The target is a pyridoxamine 5'-phosphate oxidase N-terminal domain-containing protein from Betaproteobacteria.

Target sequence: MDATQNLTLRRLLRSRAVAALGTVEKGEPFVSMVPYILHGAGADFLIHVSGLSAHTRQMLAQPRVSIMVSAAEDAVGDDGAAIQAQALPRVTVQGNATRIDPASRAYAAGKAAYLERFPSAQQMFELPGFSLFAISPRSARFIAGFGKAHSLSQETWAQAVGPA

Starting nanobody, numbered sequentially: QVQLVESGGGLVQAGGSLRLSCAASGSVFIIDDMGWYRQAPGKERELVAAIDVADGVTYYADSVKGRFTISRDNAKNTVYLQMNSLKPEDTAVYYCAALDELTNIDYWGQGTQVTVSS

Predicted structure:
Amino acid sequence: MDATQNLTLRRLLRSRAVAALGTVEKGEPFVSMVPYILHGAGADFLIHVSGLSAHTRQMLAQPRVSIMVSAAEDAVGDDGAAIQAQALPRVTVQGNATRIDPASRAYAAGKAAYLERFPSAQQMFELPGFSLFAISPRSARFIAGFGKAHSLSQETWAQAVGPA
Amino acid sequence: QVQLVESGGGLVQAGGSLRLSCAASGSVFIIDDMGWYRQAPGKERELVAAIDVADGVTYYADSVKGRFTISRDNAKNTVYLQMNSLKPEDTAVYYCAALDELTNIDYWGQGTQVTVSS
């Protein structure tokens, strides 16, 4: 991917607050919506989820997941024109979900970063039923719009999305 | 704006049964999931059983499968945990919890003690 495509991907991910999360239970797919941030050198997705939610139990039982972020349906192109729905920028990531140990330094850092983005989430971190998960990307497929598709490796993802 | 009140805990001999109840009040229409957690001394709070309010799908921790049954009476906004074949390792404070998936806010009861003697 070139520098313009990297910028498009970064803008997509930074402009959205929620992602579609795909989980699996006994071969059956499940899709849910989760708020997320990107965090760390590998540009992991961090999500803060309740134990009562099906996706939490599914990630604990089987960690291979998918996460998708798409542009808003009312997004406009560089020329200010409406983007056709199938041309909306979007990225699908295959990754592994790992519960972050609440006693770890990684948890403290992830919590701080999450609360910087979502300050209202402070009260959920005080609830005993919630967990912080990292989704570590293995690969991604990025649709930049106008029919352009790009496949990213873990390394290419980190270079395109991770800290400069 | 959701309050949960547990009842039905107590002392019981191993092999015995107890039925826990959790009555929800307040803005109960926001609740999407309900369940029971337990916490033994020195251990993390663990999910024991859960039920989806809309479709009734249930979940059980492996340690309680076949012995515990979660159910819900939607008319009463009450969730039950029928605990059969109780073992000393089931001794814990049992907490009812409810989730509003729209806001990701959990609501919790005060807990009820279950003690299983040998």

Every effect on binding is judged from predicted structures of the complex, so neither structures nor outcomes are measured.

The first variant has tyrosine in place of Ala50, lysine in place of Glu101 and valine in place of Asp106, and is expected to reduce affinity greatly. It yields no reliable model of the complex. In the parent, Asp106 in CDR3 hydrogen-bonds to target Ser50 and rests against target Phe130. Valine cannot make that bond, though the other substitutions may contribute.

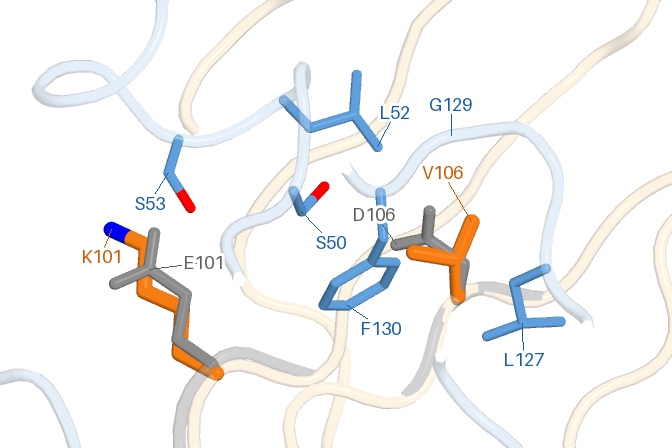
Valine at 106 and lysine at 101 on the parent's pose near target Ser50, Ser53 and Phe130, with old side chains gray, new ones orange and target residues blue. Here and below, any dashes link polar atoms that lie close in one sampled model; the text goes by what most predictions agree on, which may be fewer bonds.

With valine in place of Tyr59, tyrosine in place of Ala97 and aspartate in place of Leu99, a large reduction in affinity is expected. The binding mode becomes uncertain. The parent's Leu99 lies against target Ser50, Leu52 and Ser53, where a carboxylate might be costly to bury, and valine is shorter than the Tyr59 that meets target Arg57.

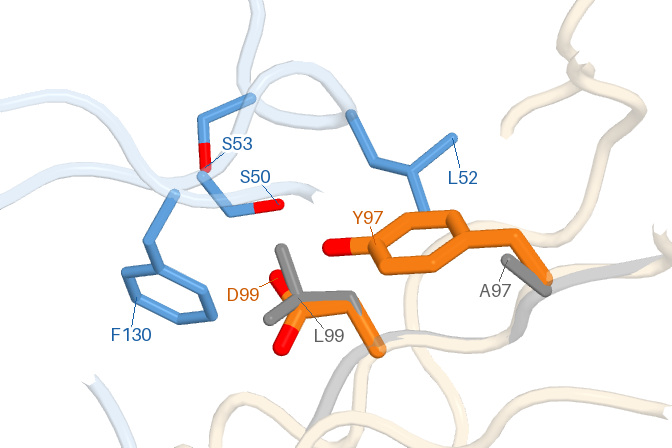
Aspartate at 99 and tyrosine at 97 on the parent's pose, near target Ser50, Leu52 and Ser53.

Valine in place of Met34, serine in place of Ala50 and phenylalanine in place of Ala97 are together expected to reduce affinity sharply. All three original residues only graze target Leu52, and no dependable pose emerges. The phenyl ring may crowd that spot, but its effect is not isolated.

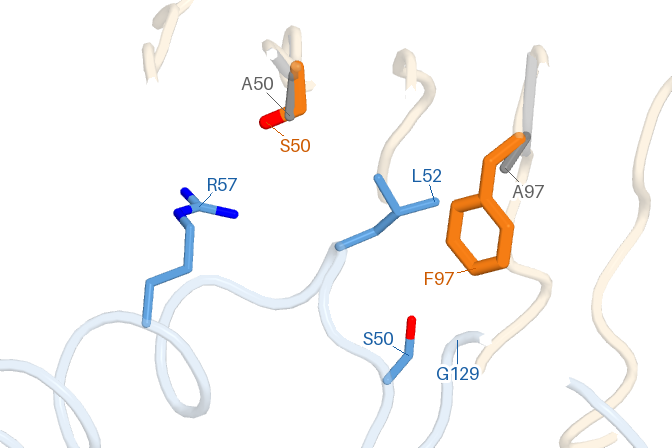
Phenylalanine at 97 and serine at 50 on the parent's pose, near target Leu52 and Arg57.

Next come alanine in place of Tyr59, tyrosine in place of Leu99 and serine in place of Asp106, for a steep expected reduction in affinity. The variant cannot be placed confidently. It alters the binder's contacts with target Arg57, Leu52 and Ser50 at once, and any could matter.

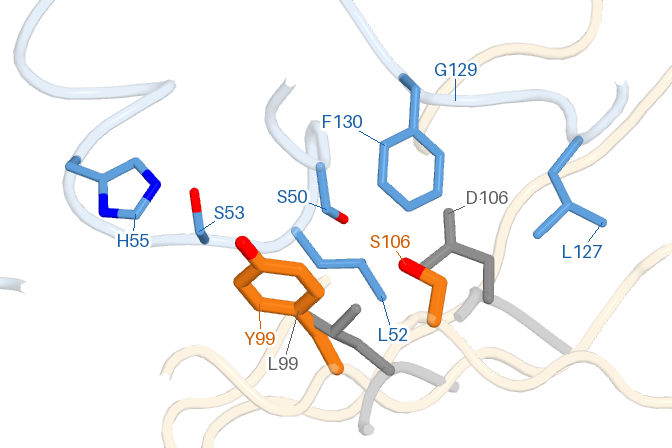
Tyrosine at 99 and serine at 106, with target Ser50, Leu52 and Phe130.

Glutamine in place of Tyr59, alone, is expected to reduce affinity. In the parent this CDR2 ring packs against Arg57 on a target helix; with glutamine the pose is unresolved. A flat aromatic face probably supports the arginine better than a flexible amide.

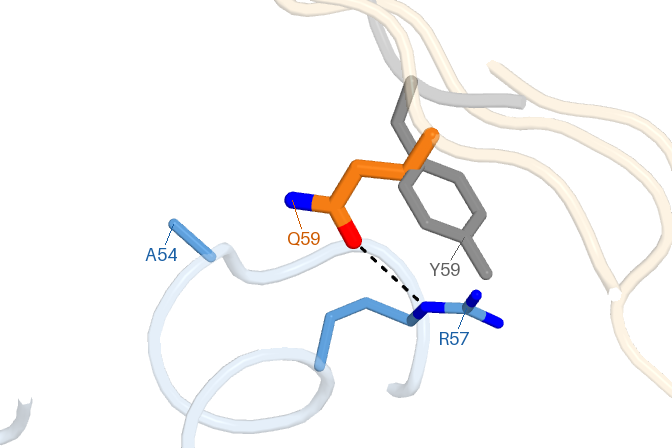
Glutamine at 59, with target Ala54 and Arg57.

Serine in place of Ala98 is also expected to reduce affinity. The alanine, at the base of CDR3, merely brushes target Leu52, so contacts hardly explain why the pose becomes unreliable. A hydroxyl may disturb the loop's footing.

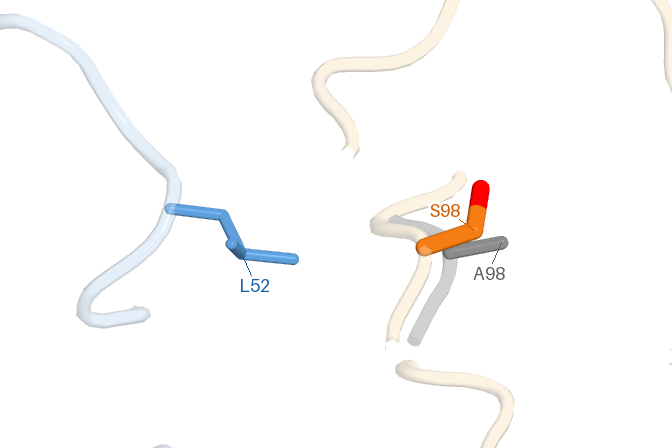
Serine at 98, with target Leu52.

A variant with aspartate in place of Val57, lysine in place of Asn104 and proline in place of Ile105 is expected to reduce affinity substantially. No trustworthy complex results. Of the three original binder residues, only Asn104 makes a firm contact, with target Phe130. Lysine may fit poorly there, or proline may bend CDR3 unfavorably.

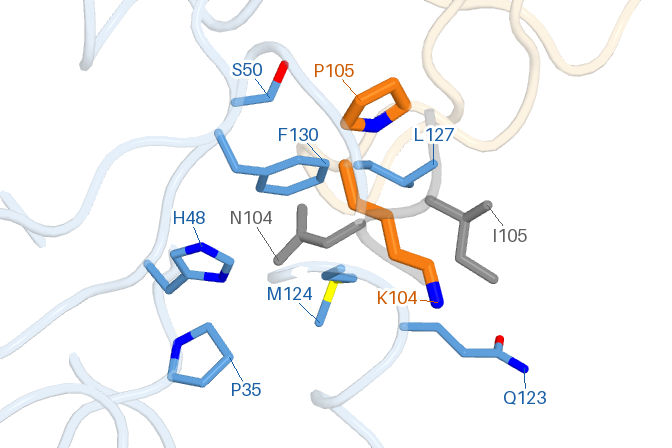
Lysine at 104 and proline at 105, with target His48, Met124 and Phe130.

Aspartate in place of Gly35, arginine in place of Leu99 and alanine in place of Ile105 bring a large expected reduction in affinity. The pose is again indeterminate. Binder Gly35 and Leu99 both neighbor target Leu52, so two new charges may sit badly beside that hydrophobic side chain.

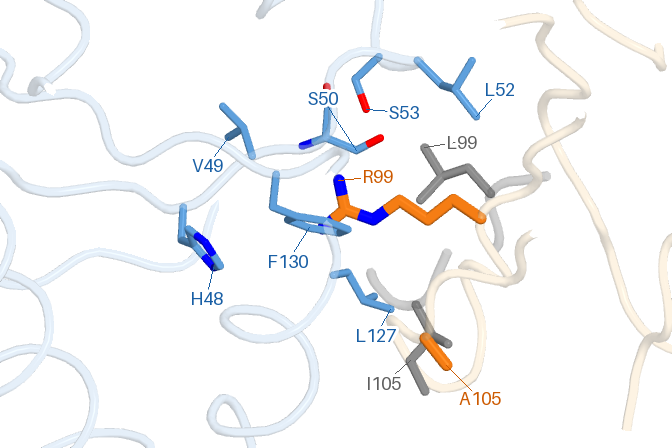
Arginine at 99 and alanine at 105 on the parent's pose, near target Ser50, Leu52 and Phe130.

Tyrosine in place of Ala98 is expected to reduce affinity severely. The alanine's faint contact with target Leu52 gives way to no credible pose. Taken with the milder loss for serine, this suggests a position with little tolerance for added bulk or polarity.

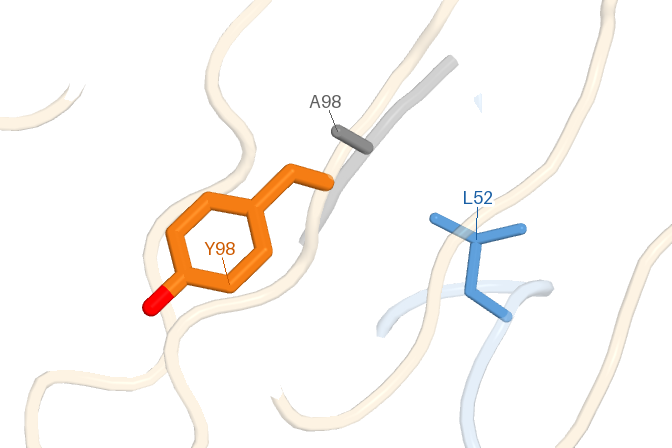
Tyrosine at 98, with target Leu52.

Proline in place of Asn104 is expected to enhance affinity. The asparagine lies against target Phe130, whereas proline contacts both Phe130 and Met124. Its nonpolar ring plausibly suits this hydrophobic patch and may also stiffen CDR3. This variant becomes the parent.

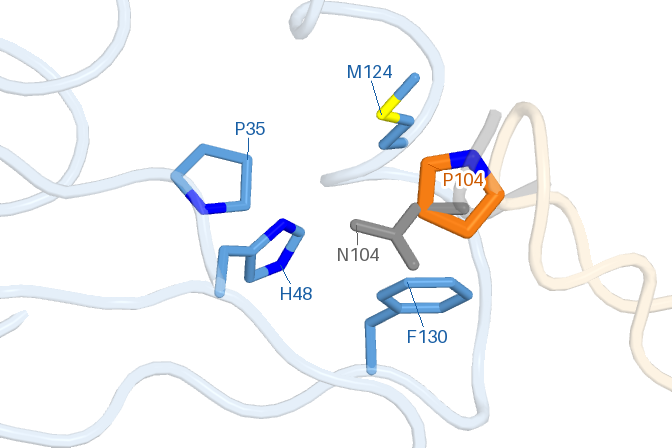
Proline at 104, with target Met124 and Phe130.

With isoleucine in place of Leu99, valine in place of Pro104 and tyrosine in place of Ile105, affinity is expected to be much reduced. The parent's packing on target Ser50, Leu52, Met124 and Phe130 is replaced by an uncertain pose. The new side chains are largely hydrophobic, which suggests that shape matters too.

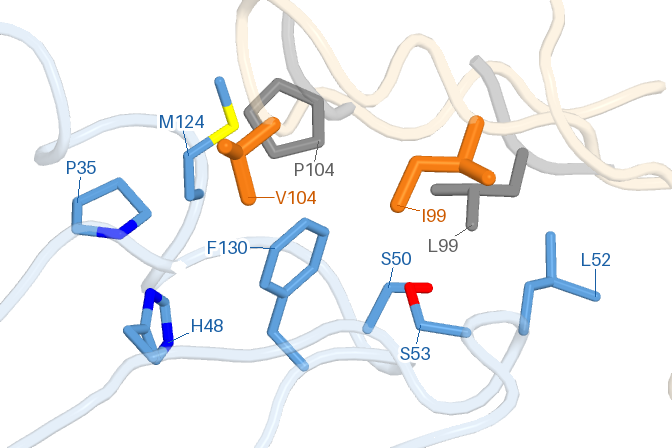
Isoleucine at 99 and valine at 104, with target Leu52, Met124 and Phe130.

Asparagine in place of Thr103 is expected to leave affinity about unchanged. Threonine only skims target Met124 and asparagine makes no consistent contact, so little seems at stake. The parent keeps Thr103.

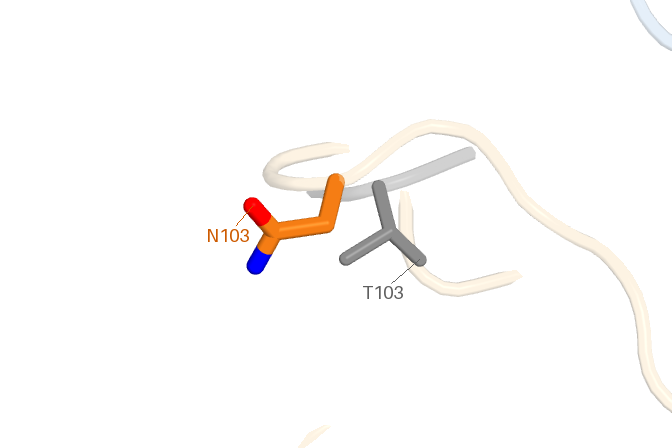
Asparagine at 103, with no target residue near enough to draw.

Alanine in place of Thr103, asparagine in place of Pro104 and valine in place of Ile105 are together expected to enhance affinity. Ala103 stays clear of the target. The restored Asn104 keeps the contact with target Phe130 and now hydrogen-bonds to the backbone of target His48. Val105 takes over the packing on target Met124, where isoleucine only grazed Leu127 and Phe130. The smaller neighbors may let the loop settle differently, although no single substitution can be credited. All three are carried forward.

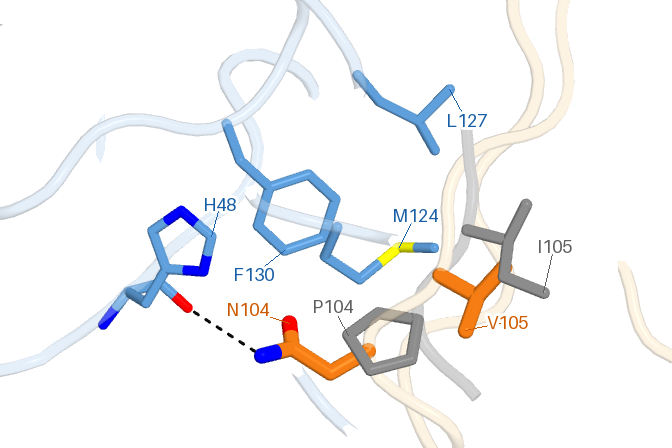
Asparagine at 104 and valine at 105, with target His48, Met124 and Phe130.

For alanine in place of Asp33, arginine in place of Gly35 and threonine in place of Asp106, the expectation is greatly reduced affinity. The nanobody adopts a different pose. Arg35 hydrogen-bonds to target Ser50 and the backbone of Pro128 and Gly129, and lies against Phe130. Thr106 loses the aspartate's contacts with Ser50 and Phe130 and only brushes target Gln123 and Met124, while Ala33 has no stable contact. The new hydrogen bonds apparently do not compensate for the rearrangement.

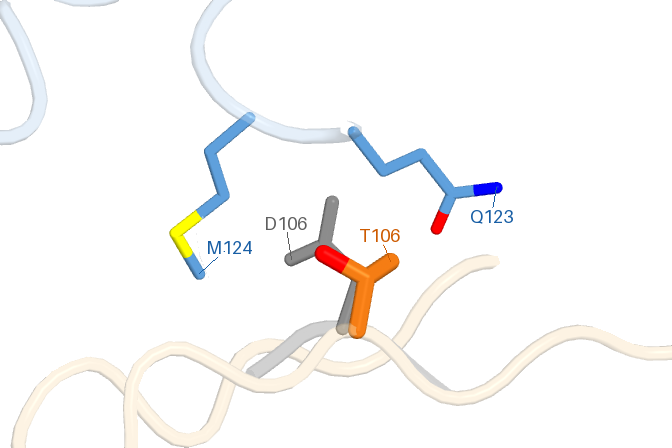
Threonine at 106, with the parent laid onto the variant's pose, near target Gln123 and Met124.

Tryptophan in place of Asp33 is expected to reduce affinity drastically. This CDR1 aspartate sits at the fringe of target Leu52, and the indole, perhaps too bulky for the space, leaves no convincing pose.

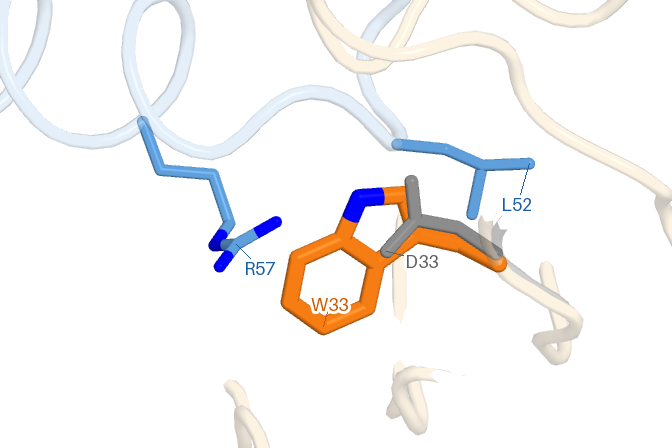
Tryptophan at 33 on the parent's pose, near target Leu52 and Arg57.

Glutamate in place of Asp33 is expected to enhance affinity. Where aspartate scarcely reaches target Leu52, glutamate packs against it and forms a salt bridge with target Arg57. One extra methylene seems to supply the reach without tryptophan's bulk. Glu33 joins the parent.

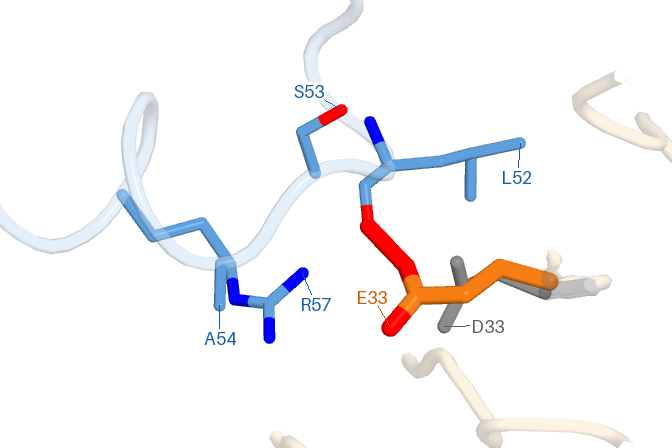
Glutamate at 33, with target Leu52 and Arg57.

With arginine in place of Glu101, essentially no change in affinity is expected. The parent's Glu101 hydrogen-bonds to target Ser53, while arginine finds no lasting partner. Binder Glu33 and Leu47 also lose their contacts with target Arg57. These losses do not explain the neutral outcome, and Glu101 stays.

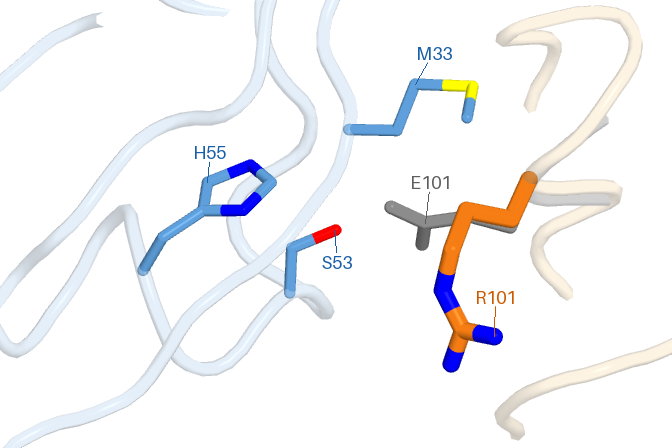
Arginine at 101, with target Met33, Ser53 and His55.

The best design differs from the start by Glu33, Ala103 and Val105. It is expected to enhance affinity greatly over the starting nanobody, and its modelled interface is moderately confident.

Final sequence: QVQLVESGGGLVQAGGSLRLSCAASGSVFIIDEMGWYRQAPGKERELVAAIDVADGVTYYADSVKGRFTISRDNAKNTVYLQMNSLKPEDTAVYYCAALDELANVDYWGQGTQVTVSS

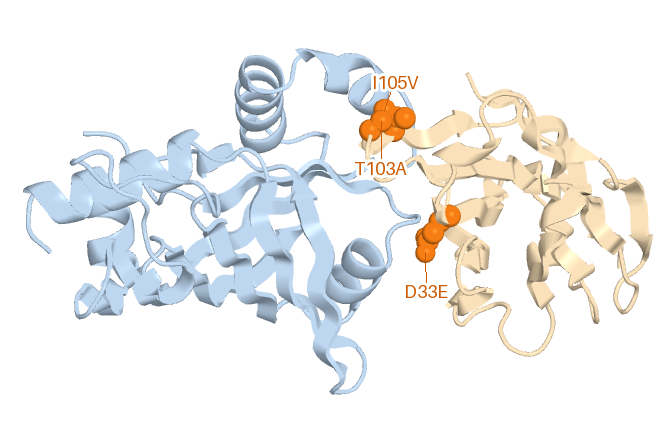
The final complex, with the target pale blue, the binder pale orange and side chains that differ from the start as orange spheres.

Against this target, the predictions favor a binder that surrounds Leu52 and engages Arg57. Binder Leu99, Tyr37 and Glu33 pack on the leucine, with Tyr37 also hydrogen-bonding to its backbone. The arginine is best met by a long acidic side chain at 33 and an aromatic ring at 59, alongside Leu47. Framework Arg45 and Trp108 cover target Pro128, though the framework contacts are not varied here.

In CDR3, the models favor compact residues at the target's Met124 and Phe130 patch: proline at 104, or better, asparagine bonded to the His48 backbone with Ala103 and Val105 beside it. Asp106 supplies the hydrogen bond to target Ser50, while positions 101 and 103 appear more tolerant. The predictions disfavor serine or tyrosine at 98, tryptophan at 33 and glutamine at 59. Replacing binder Gly35, Ala50, Ala97, Leu99 or Asp106 also looks risky, although that evidence comes only from combined substitutions.